# Substitutions in a minibinder against a Burkholderiales dioxygenase-domain protein

The target is an intradiol ring-cleavage dioxygenase domain-containing protein from Burkholderiales.

Target sequence: MSLEETPSQTAGPFVHIGLLPEALPPLTTPSSAHDLVLEGQILDGAGEPLRDALVELWDASTGQWLRSATDEGVYRFALRRPAAAFVSLLILARGINVGLHTRAYLQPAPDDALLATLGERATTLAATPLPGGWRFDIRLQGEAETVFLKP

Starting binder sequence: GNYRVRVRDKDGELVEVDDDDIEELLEAVEDGDLEDDELDFIFRAIFNYAVATASDNSEKIRKMRARAFSGMDRIIDLLARRR

Predicted complex (target, then binder):
């Protein structure tokens, strides 16, 4: 008897739960004159937008935990200014089985221990200042691939 | 707890880690004095926990995820300073 799509398949060594919400929240927009914007585009190895991604932002200095859906790879956060030089990002997407972790540095951090270990690759973690915030593109592969903080 | 994650140890063997284990690992990071191998294992555990719980919006899980993100940040800084 061969099995046909049996639900009895074990969740053991082959399960990974990187589930995305069925309905992604809309992109955030500033709601106050004091909100700043961090936005960017997630790009695959061919330079194409990563579809159906969720980005989470964590900033320990203010306790902000935010989520953004993507639209043609674009994510956007409206946030209070962090006291730290960076925010942490977690990227989840259907084409990424385990999720990706990185940092977006919003200002120079000459004493940052992580950046000191990265040499020239530290520039992939630097956000670009914009009026009212920053831009931080995330590149999944290629010469300018973003540094990811791998498990 | 409600979640179990799998983490490869330094020998490549899968270890199961549940919610209570995650809480203990986070406390160990907060209390300090861990070796690099221990920090690496804990980082992978709490990272997998953060991924596994991404769709859960309950207040309990949101609090655990906030601790997980803070723990990951602390481990990154500790390992970076040791190099």
């Amino acid at each position: 008897m061969s099995l046909e799509e049996t639900p009895s398949q074990t969740a053991g060594p082959f399960v990974h739960i990187g589930l995305l919400p069925e309905a992604l929240p809309p992109l955030t927009t500033p709601s106050s004159a004091h909100d700043l914007v961090l936005e960017g585009q997630i790009l695959d190895g061919a330079g194409e937008p990563l579809r159906d991604a969720l980005v989470e932002l964590w900033d320990a200095s203010t306790g902000q935990w935010l989520r953004s859906a993507t639209d043609e790879g674009v994510y956007r956060f409206a946030l209070r200014r962090p006291a730290a030089a960076f925010v942490s990002l977690l990227i989840l997407a259907r084409g990424i089985n385990v999720g990706l972790h990185t940092r977006a540095y919003l200002q120079p951090a000459p004493d940052d221990a992580l950046l000191a270990t990265l040499g020239e690759r530290a520039t992939t973690l630097a956000a670009t200042p914009l009026p009212g915030g920053w831009r931080f593109d995330i590149r999944l592969q290629g010469e300018a691939e973003t540094v990811f903080l791998k498990p | 707890g409600n979640y179990r994650v799998r983490v490869r140890d330094k020998d490549g063997e899968l270890v199961e880690v549940d919610d209570d284990d995650i809480e203990e690992l986070l406390e160990a990071v907060e209390d300090g004095d861990l070796e690099d191998d221990e920090l690496d294992f804990i980082f992978r555990a709490i990272f997998n926990y953060a991924v596994a719980t991404a769709s859960d919006n309950s207040e309990k899980i949101r609090k655990m995820r906030a601790r997980a993100f803070s723990g990951m940040d602390r481990i990154i800084d500790l390992l970076a300073r040791r190099r």

All structures and binding effects described here are computational predictions, which only experiments could confirm.

## F to Y at position 43

The binder's F43, in helix 2, rests against target P151. Adding a hydroxyl to its ring is predicted to be beneficial, and this variant becomes the parent sequence, the design on which further substitutions are made.

In a shifted pose, Y43 still meets target P151, lies against H101, and hydrogen-bonds to H101 and the backbone of L149. Tyrosine probably helps by reaching these polar groups while keeping the aromatic contact.

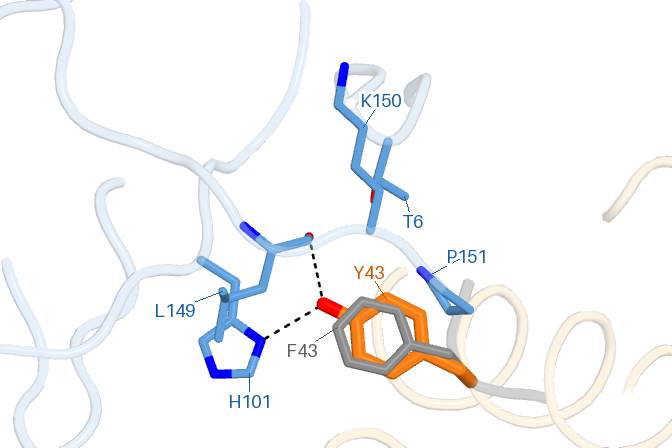
F to Y at position 43, with the old side chain in gray, the new one in orange and target residues, including H101, L149 and P151, in blue. Dashes in these pictures mark polar contacts in a single prediction; some don't hold up in repeat predictions, and the text doesn't count them.

## Y to F at position 43 and A to G at position 80

This variant removes the hydroxyl that bonds to target H101 and L149, along with the helix 3 methyl group that contacts target A113 and L114. Computed binding goes down sharply, so the parent sequence stays.

F43 still sits against target H101 and P151 but makes no hydrogen bonds, and G80 only grazes target A113 and T117. The previous variant suggests that the missing hydroxyl explains part of the loss. Glycine may add to it by giving up packing and loosening the helix.

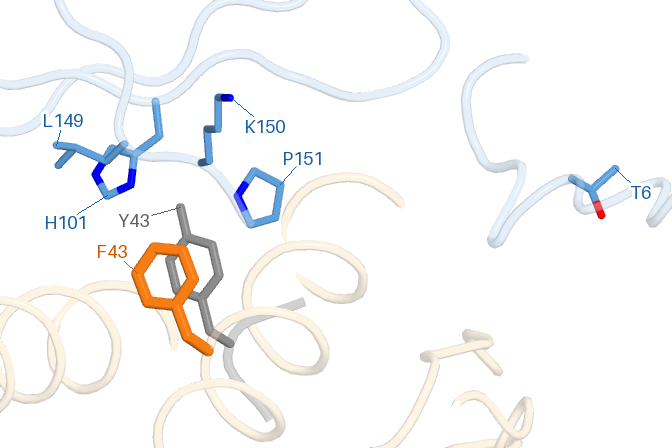
Y to F at position 43, shown with target H101, L149 and P151.

## R to Q at position 6

R6, in the binder's first strand, makes only glancing contact with target Q9. With glutamine here, predicted binding is essentially unchanged, and the substitution is not kept. The pose moves and Q6 brushes target residues S8 to A11, so the positive charge seems to contribute little.

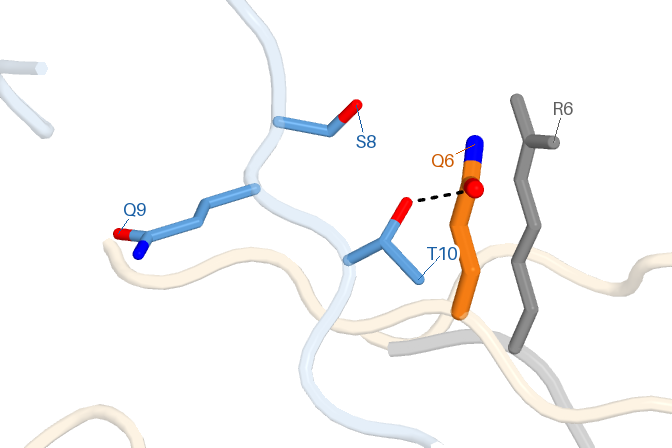
R to Q at position 6, beside target S8, Q9 and T10.

## S to I at position 55 and I to E at position 76

The binder's loop residue S55 lightly contacts target I17, L20 and R67, while I76 in helix 3 nestles against target L114 and L149. The pair of substitutions is predicted to be strongly deleterious and is dropped.

I55 just reaches target R67, and E76 keeps target L149 but loses L114. The binder also shifts, and its Y43 no longer packs against target H101. Placing a charge beside leucines is a plausible cause, though the substitutions are not tested separately.

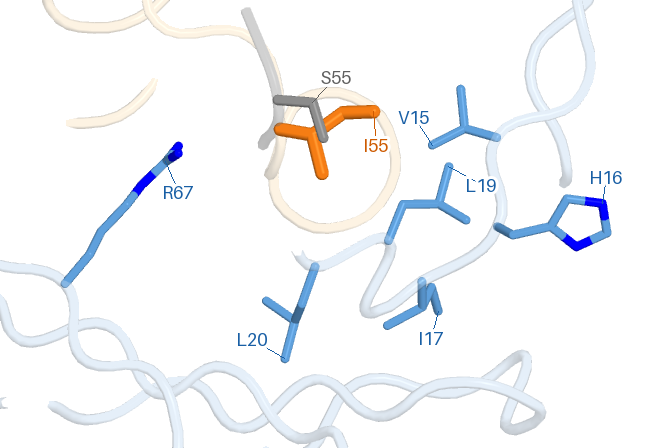
S to I at position 55, near target I17, L20 and R67.

## N to T at position 48 and D to L at position 73

N48 in helix 2 has no consistent partner on the target. D73 in helix 3 hydrogen-bonds to target S88 and forms a salt bridge with R103. The variant is far inferior by the score, and neither substitution is retained.

No reliable bound arrangement emerges, so the new contacts are unknown. Leucine may fit poorly beside target S88 and R103, or the β-branched threonine may disturb helix 2.

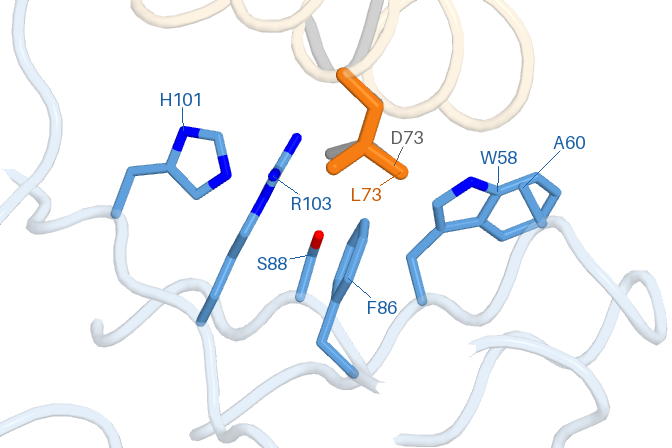
D to L at position 73, with the variant laid onto the parent sequence's pose near target F86, S88 and R103.

## N to A at position 57 and D to I at position 77

The binder's loop residue N57 hydrogen-bonds to target R67, and D77 in helix 3 pairs with the charge of target R103. Predicted binding is greatly reduced when both become nonpolar, and the parent sequence stands.

In the altered pose, A57 has no lasting contact and I77 only skims target R103. Each arginine loses a polar partner, which probably explains the drop, although the share of each substitution is unknown.

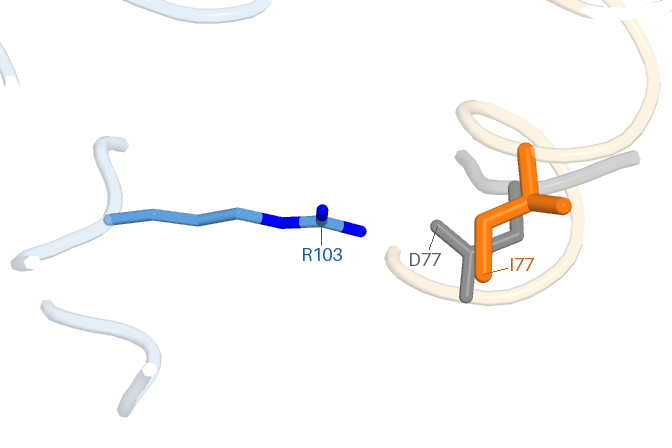
D to I at position 77, next to target R103.

## R to L at position 65 and M to Y at position 72

Both positions lie in helix 3, where R65 forms a salt bridge with target E56 and leans on W65, and M72 contacts target H101. Computed binding goes down steeply, and the variant is discarded.

The binder cannot be placed on the target with confidence. Leucine cannot replace the salt bridge, and a rigid tyrosine may crowd target H101; either could be responsible.

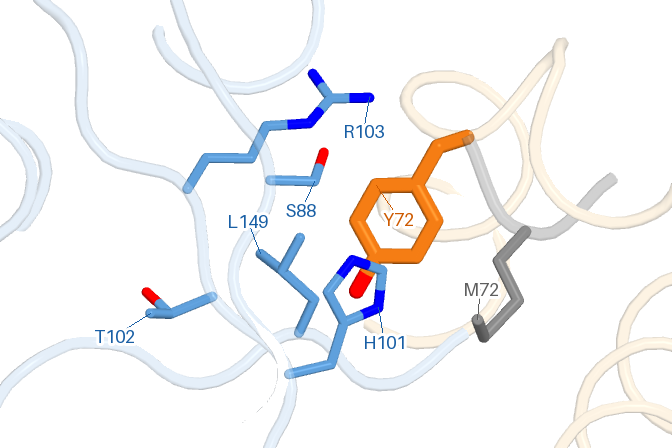
M to Y at position 72, with the variant superimposed on the parent sequence's pose near target S88, H101 and R103.

## S to W at position 70

S70 in helix 3 is just within reach of target W58. The substitution is predicted to be neutral and is not carried forward. Despite its size, W70 also makes only marginal contact with target W58, while the pose shifts and binder Y43 loses its packing against target H101. The added ring apparently finds little surface to cover.

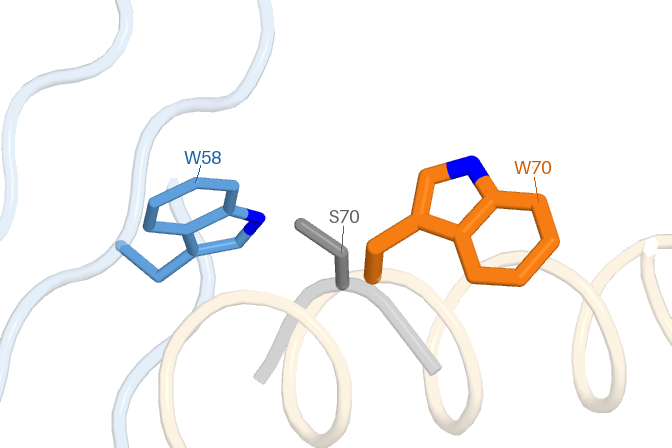
S to W at position 70, alongside target W58.

## D to V at position 73

Valine replaces the binder carboxylate that interacts with target S88 and R103. Predicted binding is about the same, and the parent sequence keeps D73.

With the binder repositioned, V73 contacts target F86 and uses its own backbone to hydrogen-bond to R103. These contacts may offset those lost, and the charge at position 73 appears dispensable.

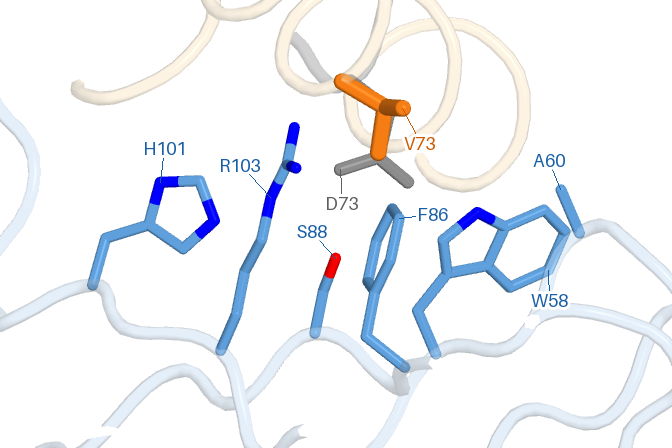
D to V at position 73, among target F86, S88 and R103.

## D to Y at position 73

The same aspartate, partner to target S88 and R103, now gives way to an aromatic residue. This is predicted to be highly deleterious, and it is not adopted.

Y73 reaches target F86 as valine does, but the pose shifts and binder D77 loses its salt bridge with target R103. Since valine is tolerated, bulk is a likelier cause than loss of charge. That reading also fits the earlier variant carrying leucine here.

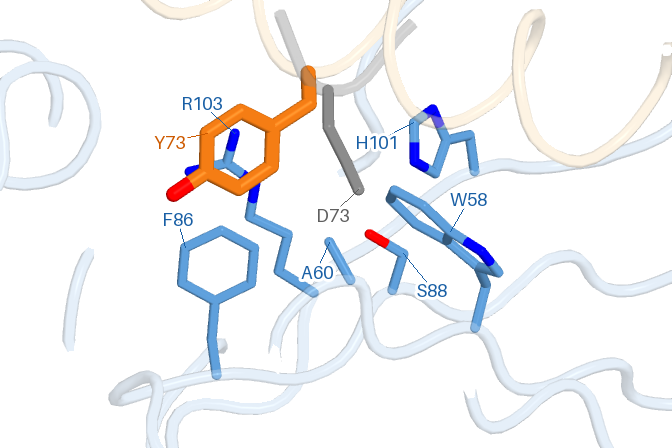
D to Y at position 73, with target F86, S88 and R103.

## I to D at position 76 and R to V at position 83

I76 lies against target L114 and L149, and the binder's terminal R83 against target T117. By the score, the variant is markedly inferior, leaving the parent sequence in place.

In the shifted pose, V83 preserves the contact with target T117, whereas D76 retains L149 but not L114. Both variants with an acid at position 76 fare badly, which suggests a need for a hydrophobic residue, though each carries another substitution.

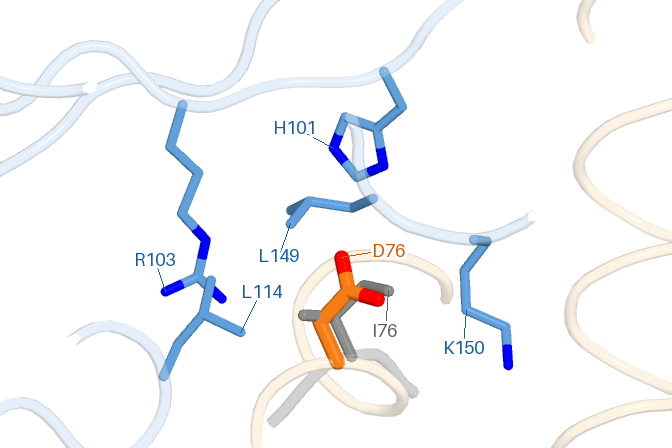
I to D at position 76, near target L114 and L149.

## F to M at position 47 and D to S at position 73

F47 in helix 2 covers target L90, G99 and H101, and D73 engages target S88 and R103. Computed binding goes up, and both substitutions enter the parent sequence.

M47 keeps target L90 and G99, while S73 hydrogen-bonds to target R103 through both its side chain and its backbone. As the pose adjusts, binder R44 gains a salt bridge with target E5 and binder I76 reaches target K150, but binder Y43 and M72 stop packing against target H101. A small polar residue and a flexible one may let the helices settle better, although neither can be credited alone.

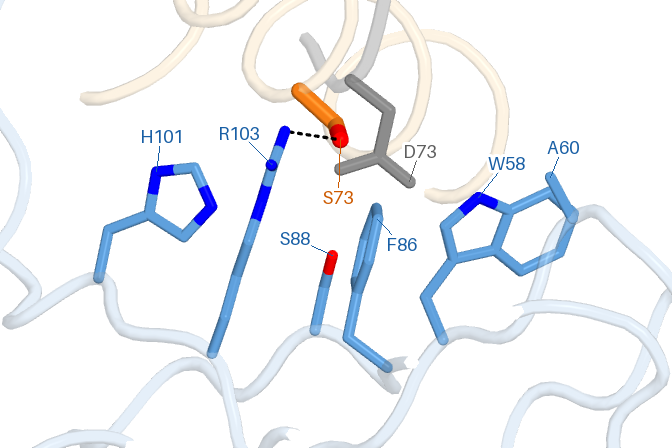
D to S at position 73, shown with target S88, H101 and R103.

## R to M at position 4 and M to A at position 47

R4 in strand 1 has no persistent target contact, while M47 touches target L90 and G99. The combination is predicted to be neutral, so the parent sequence is retained.

Neither new residue holds a contact with the target. Elsewhere, the backbone of binder R6 gains a hydrogen bond to target T6, and binder M72 returns to target H101. These gains may compensate, or a large side chain at position 47 may simply be unnecessary.

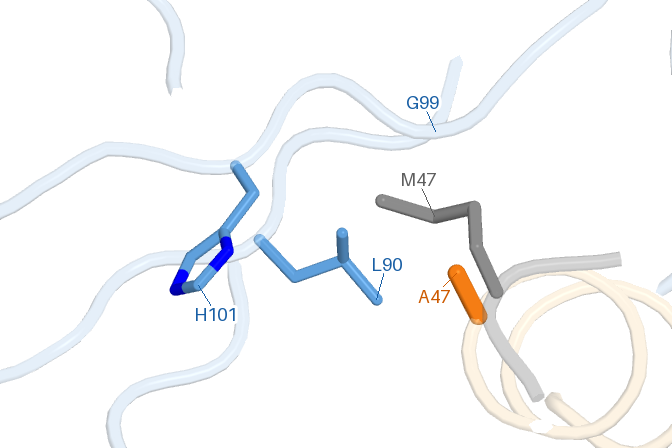
M to A at position 47, near target L90, G99 and H101.

## M to H at position 72

In the current parent sequence, M72 makes only faint contact with target H101. Predicted binding is severely reduced with histidine, and methionine stays.

The variant has no dependable pose, and so faint a contact does not explain so large a loss. Together with the earlier tyrosine variant, it suggests that this position accommodates a flexible nonpolar chain better than a ring with polar groups.

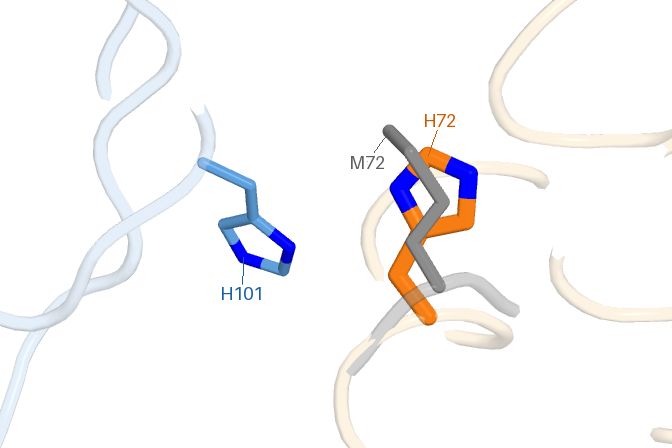
M to H at position 72, beside target H101.

## K to S at position 63 and F to M at position 69

In helix 3, K63 has no stable contact with the target, and F69 sits on target W58 and L90. Predicted binding is improved, making this variant the new parent sequence.

S63 also lacks a target partner, but M69 spreads across target E56, L57, W58, S88, L89 and L90. Binder M47 and V51 additionally reach target V98. Methionine probably follows the surface of these strands better than a flat ring does, although a contribution from position 63 cannot be excluded.

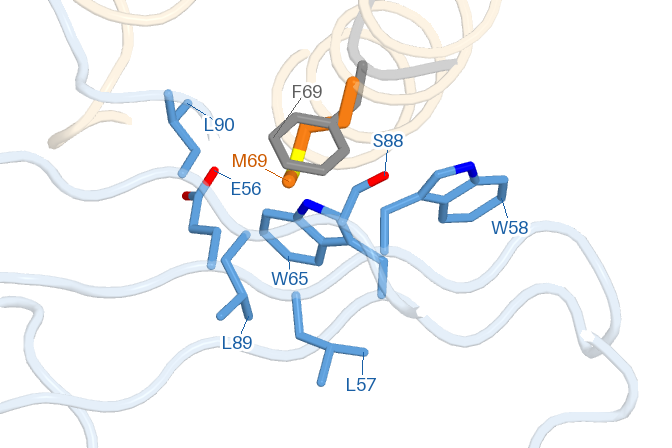
F to M at position 69, with target residues E56 to W58 and S88 to L90.

## A to E at position 52 and A to V at position 66

A52 in helix 2 contacts target P7, and A66 in helix 3 lies against target W58 and W65. Computed binding holds roughly level, and the substitutions are not kept.

E52 only brushes target T6, P7 and Q9, while V66 maintains the tryptophan contacts. Binder M47 loses target V98, but binder R62 is no longer close to the like charge of target R67, so small effects may cancel.

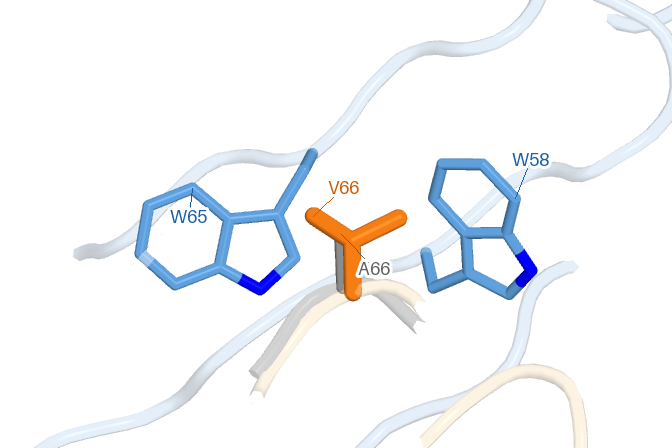
A to V at position 66, next to target W58 and W65.

## The resulting design

The best design overall has this sequence: GNYRVRVRDKDGELVEVDDDDIEELLEAVEDGDLEDDELDFIYRAIMNYAVATASDNSEKIRSMRARAMSGMSRIIDLLARRR

It carries F to Y at position 43, F to M at position 47, K to S at position 63, F to M at position 69 and D to S at position 73. It is far superior to the starting binder by the score, and its interface is predicted with confidence.

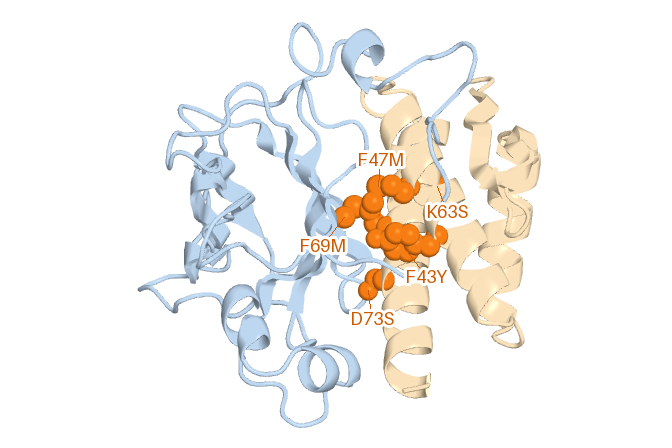
The whole final complex, with the target in pale blue, the binder in pale orange and side chains that differ from the start as orange spheres.

## What the predictions favor against this target

The modelled interface rests mainly on binder helices 2 and 3. The predictions favor tyrosine at position 43, which hydrogen-bonds to target H101 and the L149 backbone. They also favor methionine at position 69, against the target strands bearing W58 and L90, and serine at position 73, beside target R103, although each arrives with a second substitution. Position 73 also accepts the compact aspartate and valine, and position 47 appears tolerant of size.

The favored designs keep methionine at position 72, and nonpolar I76 and A80 against the target patch around L114. They also retain the polar pairings of binder N57, R65 and D77 with target R67, E56 and R103, respectively. Apart from position 72, the evidence for these residues comes from paired substitutions.

The predictions argue against histidine or tyrosine at position 72, bulk at position 73, an acid at position 76 and possibly glycine at position 80. Enlarging position 66 or 70 toward target W58 brings no computed gain in the variants tried.